The target was the nucleoid-associated protein ENT48_03790 from unclassified Chloroflexota, possibly a single domain of it, with the sequence: MAKLKGHRPPPGMNAGLMERLARLQDEMRQVQDQLAQERLTVQAGGGAVTVVIDGRQRLHRIEIAPEALASGDREMLQDLLVVALNNALERSQTLAAERLQGLNAGLGLPGL

The starting design was a 75-residue helical minibinder: QDLILTKIQMKAFLRAIFKAFAEENYGPVDAEKFEELKEKYKDDLDEVLEKIEREPEMNFSEIQEAVAEIFEKNQ

Folding the sequences together gives this model.
Amino acid sequence: MAKLKGHRPPPGMNAGLMERLARLQDEMRQVQDQLAQERLTVQAGGGAVTVVIDGRQRLHRIEIAPEALASGDREMLQDLLVVALNNALERSQTLAAERLQGLNAGLGLPGL
Amino acid sequence: QDLILTKIQMKAFLRAIFKAFAEENYGPVDAEKFEELKEKYKDDLDEVLEKIEREPEMNFSEIQEAVAEIFEKNQ
Repeated sequence: MAKLKGHRPPPGMNAGLMERLARLQDEMRQVQDQLAQERLTVQAGGGAVTVVIDGRQRLHRIEIAPEALASGDREMLQDLLVVALNNALERSQTLAAERLQGLNAGLGLPGL
Repeated sequence: QDLILTKIQMKAFLRAIFKAFAEENYGPVDAEKFEELKEKYKDDLDEVLEKIEREPEMNFSEIQEAVAEIFEKNQ
């Protein structure tokens, strides 16, 4: 198995640029680690469904209230799950964008 | 170690990497110059963005190589 595919530096790249890009990669890794540790709690149906997601869009927990399950309304519960999961995904994306916007500001990127 | 990237991270990475290469080729790049360079290389940048959307996974090195190719072929 090849050790490091594409390790050869691209043409036109110097040691200073390579070092700057390596630092950028390390900073991005730190943002990813931070996002993996953050938890977002999303509810639908007044708490009938609760979802916990992290900033890397990994779901950690789904809780269904006993009364929602006991109601027997399968279609309503399925609809609430879709709502909660989509909202959780959206909030996770927003969190990631916010953390990455902070990274871009530190790098002097325009339009931040 | 190469970092597997989400779509949001890929776009932020592309912007940062593009600026780093641009500054190596043009000197300091303020906001006005950055927008000018984005327009100059728009077709090339759009091609990289399409690759990002198409591929299931891209890493930092793949984006770095794609940007390097933009500046190599436009010299």

The site combined a hydrophobic helical surface on the target (Leu17, Leu21, Leu24, Met28 and Leu100) with polar residues such as Arg20, Gln25 and Gln32, and with loops around Arg56 and Leu109. The binder covered it mainly with helix 1, supported by its N-terminal loop and part of helix 3. All structures were modeled, and the effects on binding are estimates that have not been tested by experiment.

The first design put tryptophan in place of both Phe13 and Ala20 in binder helix 1 and was predicted to bind worse than the start. Phe13 had rested on target Leu24, Gln25 and Met28, and Ala20 on target Arg20. The mutant could not be placed reliably on the target. Crowding by the bulky rings was plausible, but neither mutation could be singled out, and the start remained the current lead.

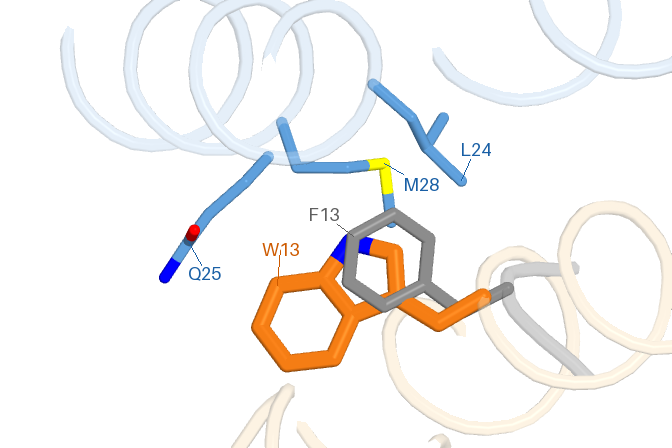
Tryptophan in place of binder Phe13 near target Leu24, Gln25 and Met28, with the old side chain in gray, the new one in orange and target residues in blue. These views use one predicted model apiece and draw its polar contacts as dashes; the text goes by what most predictions agree on, which may be fewer bonds.

Tyrosine in place of Asp2, in the binder's N-terminal loop, left predicted binding about the same. The aspartate had only grazed target Gln25, whereas the tyrosine hydrogen-bonded to target Arg58. The pose shifted, however, and binder Leu3 lost its packing against target Met28, which may have offset the new bond. The mutation was not kept.

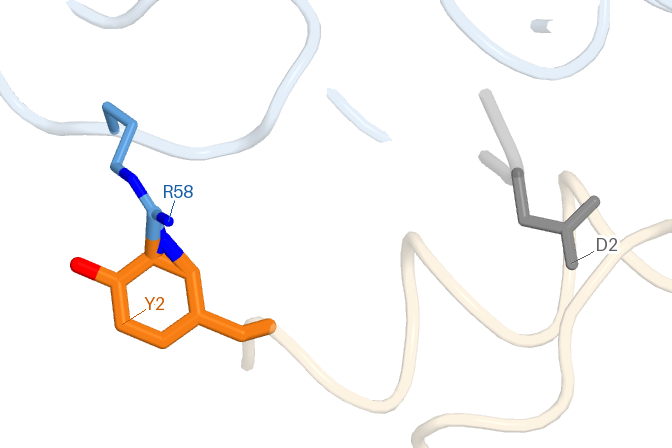
Tyrosine in place of binder Asp2 near target Arg58, with the old binder laid onto the new pose.

A design with alanine in place of Asp2 and leucine in place of Glu72 was expected to bind about as well as the start. Ala2 only brushed target Arg56 and Arg58. In helix 3, Leu72 met target Pro11, where the glutamate had made no lasting contact. Neither mutation was carried forward.

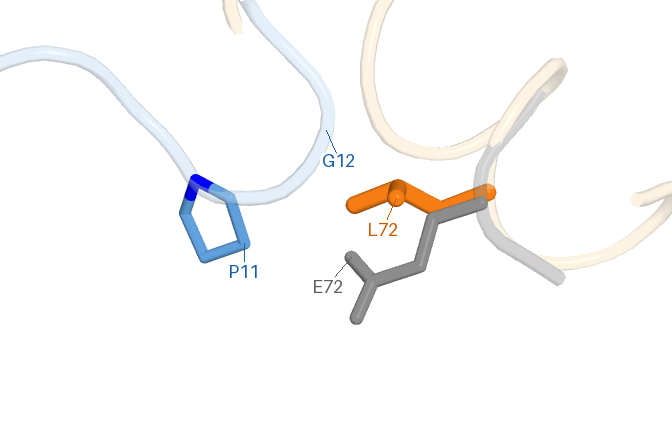
Leucine in place of binder Glu72, shown with target Pro11 and Gly12.

Glutamate in place of Gln9, in helix 1, was predicted to bind far more tightly. The new side chain kept the glutamine's hydrogen bond to target Gln32 and its packing against Gln32 and Leu100, gave up contact with Met28, and formed a salt bridge with Arg56. The backbone of binder Ile4 also gained a hydrogen bond to that arginine. Glutamate has nearly the shape of glutamine, so the gain probably came from setting a negative charge beside a positive one. This design became the current lead.

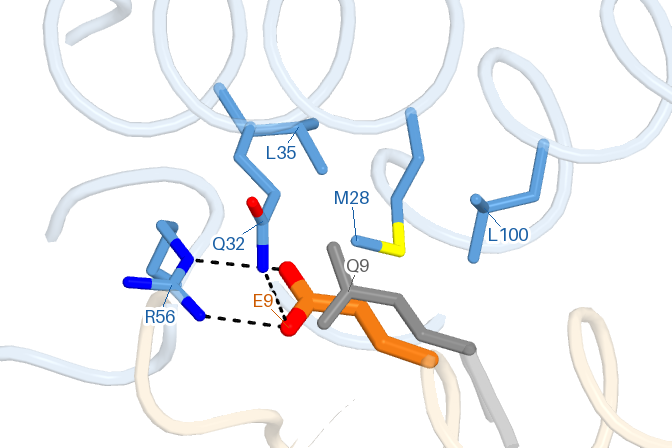
Glutamate in place of binder Gln9 among target Met28, Gln32, Leu35, Arg56 and Leu100.

Tryptophan in place of Ile8, together with leucine in place of Glu72, was predicted to impair binding. In the current lead, Ile8 of helix 1 lay against target Ala96, whereas the tryptophan lay against target Gln93. Binder position 72 touched target Pro11 either way, and binder Arg15 gained contact with target Leu112. Because Leu72 had appeared earlier without evident cost, a poor fit of the large ring was the likelier cause, though it was not tested alone. Both mutations were dropped.

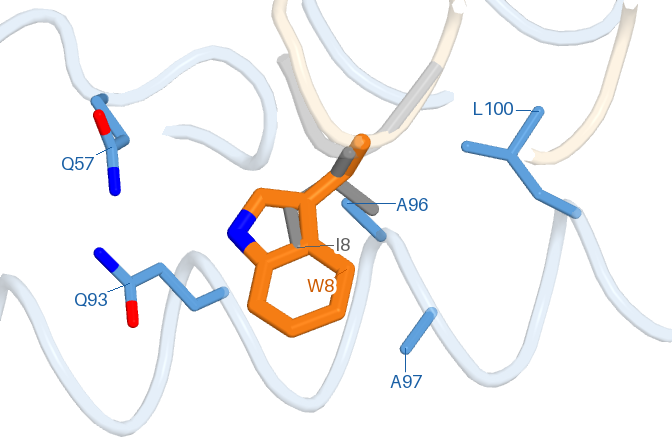
Tryptophan in place of binder Ile8 near target Gln57, Gln93, Ala96, Ala97 and Leu100.

With tyrosine in place of Asn59, predicted binding was essentially unchanged. Neither side chain at this binder loop position made steady contact with the target, so the ring had no evident partner. The current lead was retained.

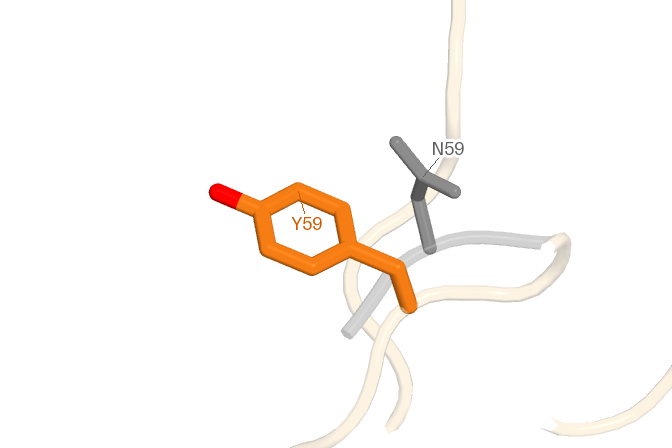
Tyrosine in place of binder Asn59, with no target residue close enough to be drawn.

The design with tyrosine in place of Ala12, in helix 1, was expected to be a stronger binder. Alanine had reached only target Leu100, while tyrosine also packed against Ala97, Gln101, Asn104 and Leu112, suggesting that the ring filled space the methyl group had left open. Elsewhere, binder Arg15 and Glu35 gained contact with target Leu112 and Pro110, respectively, and binder Glu24 formed a salt bridge with target Arg20. Tyr12 was carried forward.

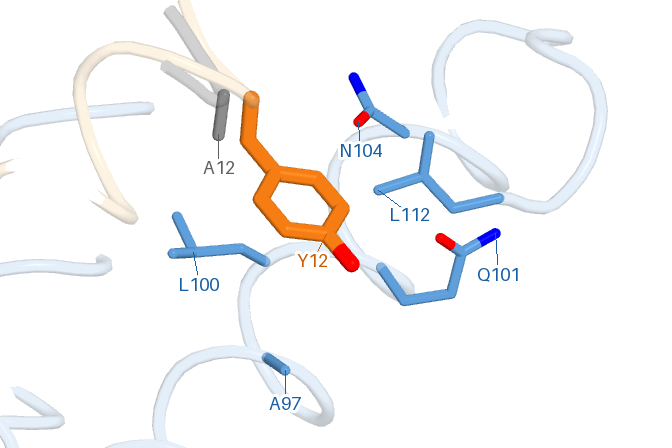
Tyrosine in place of binder Ala12, shown with target Ala97, Leu100, Gln101, Asn104 and Leu112.

Glutamate in place of Tyr12, combined with aspartate in place of Glu24, was predicted to bind more weakly. Glu12 touched target Leu100 and hydrogen-bonded to Asn104 but lacked the rest of the ring's packing. Further along helix 1, the shorter Asp24 kept its contacts with target Asn14 and Leu17 but lost the salt bridge to Arg20. Either loss could have contributed, and neither mutation was kept.

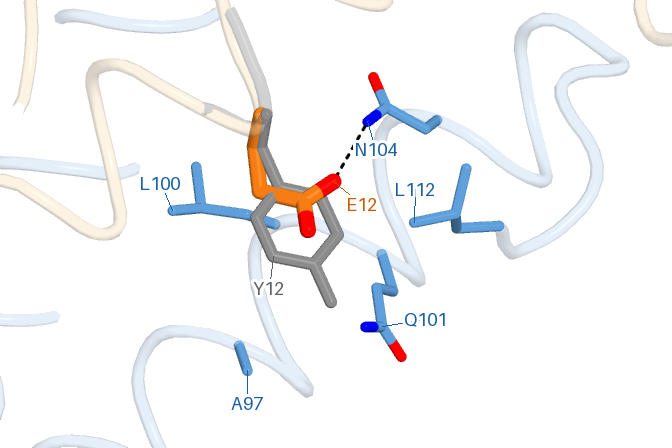
Glutamate in place of binder Tyr12 near target Ala97, Leu100, Gln101, Asn104 and Leu112.

Asparagine in place of Thr6 and methionine in place of Glu65 were together predicted to improve binding. Their own contacts did not explain this: loop residue 6 skimmed target Arg56 and Gln57 before and after, and Met65 in helix 3 lacked even the glutamate's faint contact with target Gly6 and Arg8. Elsewhere, binder Ile8 traded target Ala97 and Leu100 for Gln93, and a backbone hydrogen bond formed between binder Tyr12 and target Asn104. Both mutations entered the current lead.

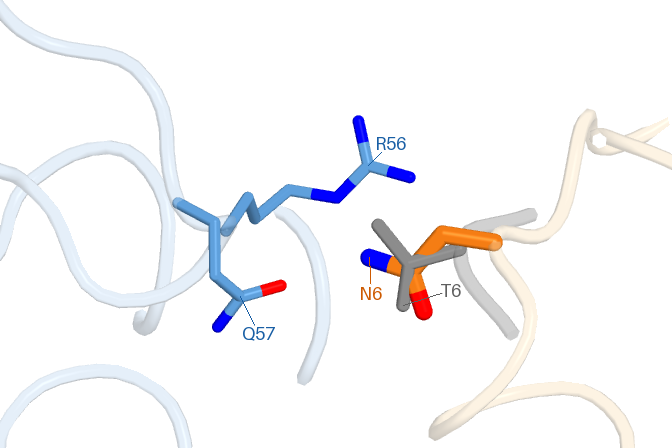
Asparagine in place of binder Thr6 beside target Arg56 and Gln57.

A design with valine in place of both Tyr12 and Ala20 was expected to be a weaker binder. Val12 retained target Leu100 and Leu112 but no longer reached Ala97, Gln101 or Asn104. Val20 packed against target Arg20 and Leu21, replacing a backbone hydrogen bond to Arg20. The missing ring may have outweighed any benefit at position 20, although the two effects were not separated. The design was set aside.

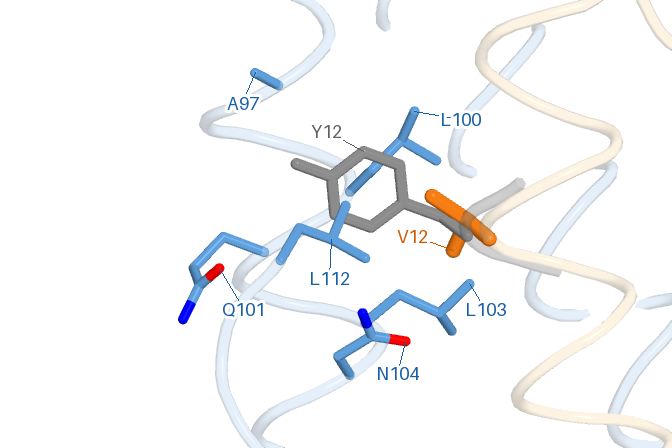
Valine in place of binder Tyr12 among target Ala97, Leu100, Gln101, Leu103, Asn104 and Leu112.

Alanine in place of Tyr12, on its own, was predicted to bind worse. Contact at this position shrank to target Leu100, and new contacts from binder Lys38 to target Gly111 and Leu112 evidently did not compensate. This reversal supported the value of the large side chain, and Tyr12 stayed.

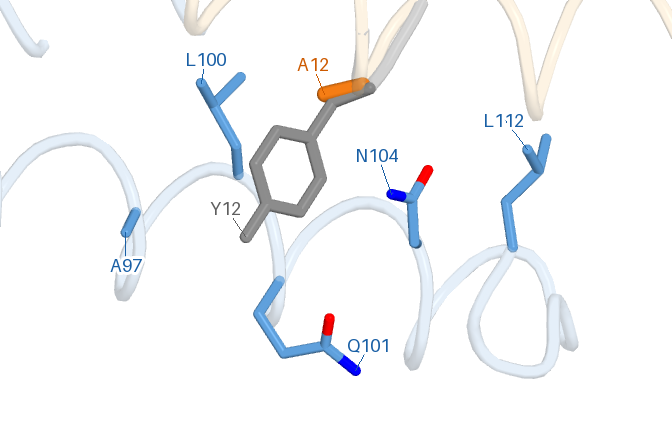
Alanine in place of binder Tyr12, shown with target Ala97, Leu100, Gln101, Asn104 and Leu112.

Alanine in place of Phe13, paired with isoleucine in place of Ala20, was predicted to bind more tightly. Ala13 kept contact with target Met28 and gave up Leu100. Where Ala20 had offered a backbone hydrogen bond to target Arg20, Ile20 nestled against Arg20, Leu21, Leu24 and Leu109, a largely nonpolar patch suited to a branched hydrocarbon. Binder Tyr12 also reached target Met28 and hydrogen-bonded to the backbone of target Leu100, perhaps using room the phenylalanine had vacated. Either mutation or both could have produced the gain, and the pair became part of the current lead.

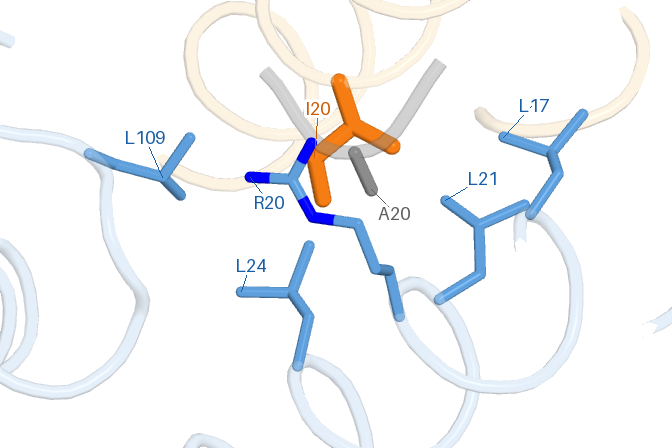
Isoleucine in place of binder Ala20 among target Leu17, Arg20, Leu21, Leu24 and Leu109.

Lysine in place of Tyr12 was predicted to impair binding. The lysine lay along target Ala97 and Leu100 and hydrogen-bonded to Gln101. It lost the tyrosine's packing against target Met28 and Leu112 and its hydrogen bonds to Asn104 and the Leu100 backbone. A long, flexible, charged chain thus seemed a poor substitute for a broad ring, and it was not adopted.

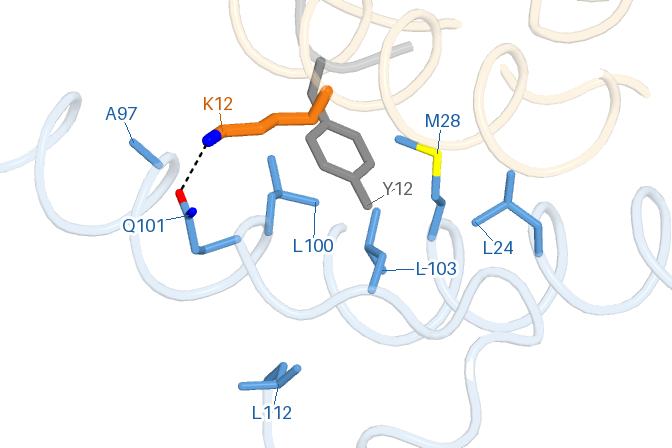
Lysine in place of binder Tyr12, with target residues including Met28, Ala97, Leu100, Gln101 and Leu112.

With tyrosine in place of Ile20, the design was expected to bind about as well as the current lead. The ring kept contact with target Arg20, Leu24 and Leu109, lost Leu21 and added a hydrogen bond to the Leu107 backbone, while binder Lys19 lost its packing against target Leu112. The position apparently had room for an aromatic residue but gained nothing overall from it, so Ile20 remained.

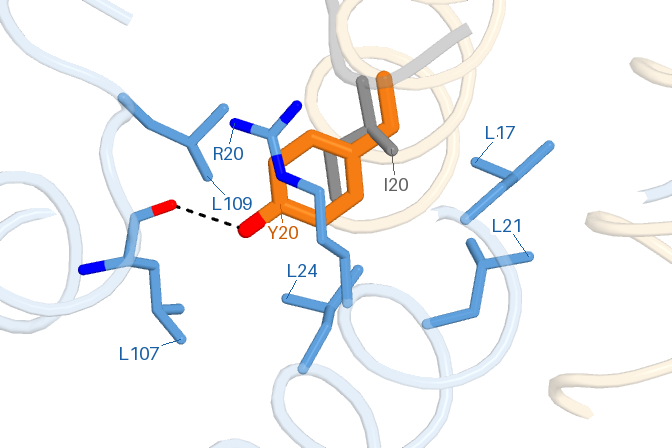
Tyrosine in place of binder Ile20 near target Leu17, Arg20, Leu21, Leu24, Leu107 and Leu109.

Tryptophan in place of Ala13 was predicted to bind far worse. Alanine had touched only target Met28, and tryptophan added Leu24, Leu100 and Leu103. Other contacts rearranged, however: although some formed, the hydrogen bonds from binder Leu3 to target Gln25 and from binder Asn6 to target Gln57 disappeared, as did the packing of binder Ile8 against target Ala96. The bulky ring probably disturbed the seating of helix 1 and the preceding loop, so more local contact did not mean a better fit. Ala13 was kept.

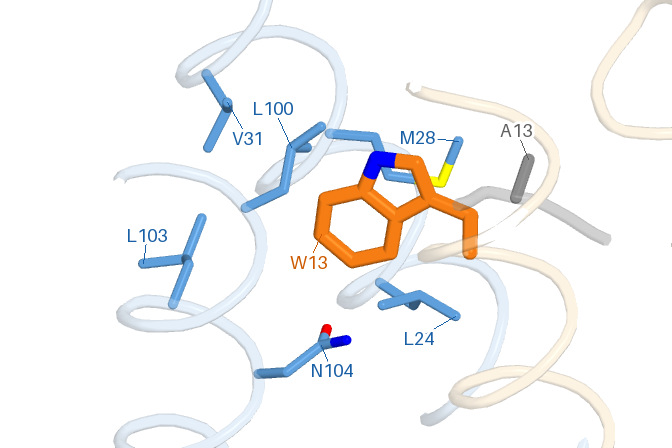
Tryptophan in place of binder Ala13 among target Leu24, Met28, Val31, Leu100, Leu103 and Asn104.

Leucine in place of Lys19, in helix 1, made no appreciable difference to predicted binding. Both side chains rested on target Leu109 and Leu112, and only lysine hydrogen-bonded to the backbone of target Pro110. Nonpolar contact with this loop therefore appeared sufficient here. The current lead did not change.

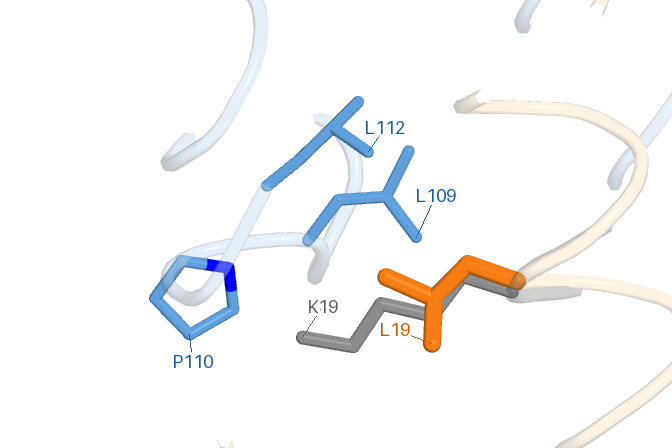
Leucine in place of binder Lys19 beside target Leu109, Pro110 and Leu112.

The design with leucine in place of Arg15, also in helix 1, was predicted to bind much like the current lead. Arginine had made only glancing contact with target Gln101 and Leu112, and leucine merely grazed Leu112, consistent with a position at the edge of the interface. Binder Ile20 lost contact with target Leu109, and the mutation was not kept.

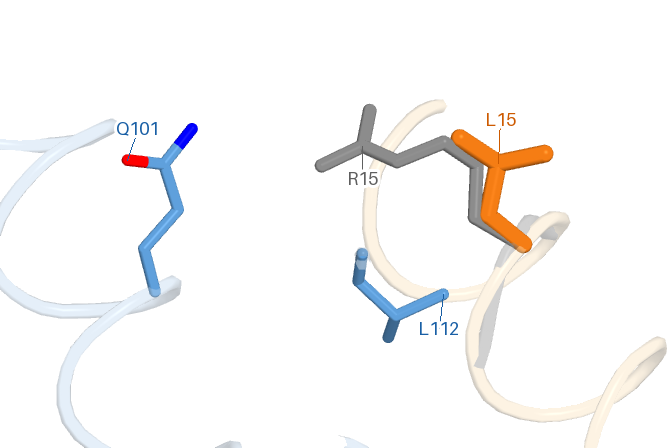
Leucine in place of binder Arg15 near target Gln101 and Leu112.

The best design overall carried Asn6, Glu9, Tyr12, Ala13, Ile20 and Met65 and was predicted to bind far more tightly than the start. Its sequence was: QDLILNKIEMKYALRAIFKIFAEENYGPVDAEKFEELKEKYKDDLDEVLEKIEREPEMNFSEIQMAVAEIFEKNQ

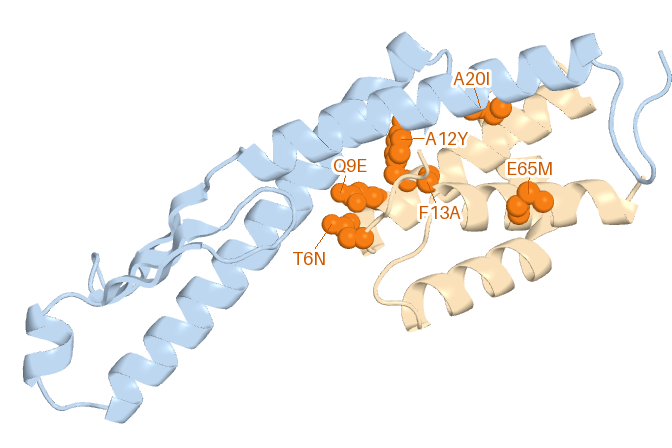
The final complex, with the target in pale blue, the binder in pale orange and the side chains that differ from the start as orange spheres.

The predictions favored a binder that laid helix 1 along the target's leucine-rich surface and paired with the polar groups at its edges. The best-supported choices were glutamate at binder position 9, facing target Arg56 and Gln32, and tyrosine at position 12, spanning target Met28, Leu100, Asn104 and Leu112. A small residue at position 13 was favored in combination with a larger hydrophobic one at position 20, where isoleucine and tyrosine served about equally. Binder Leu3, Ile8, Ala16, Ile17, Phe21 and Phe60 supplied further packing, Glu23 paired with target Arg20, and the binder's N-terminal backbone hydrogen-bonded to target Gln25, Arg29 and Gln32, although most of these positions were never varied. The predictions disfavored tryptophan at position 13, small or charged residues at position 12 and, less certainly, tryptophan at position 8, while the mutations tried at binder positions 2, 15, 19, 59 and 72 offered no evident gain.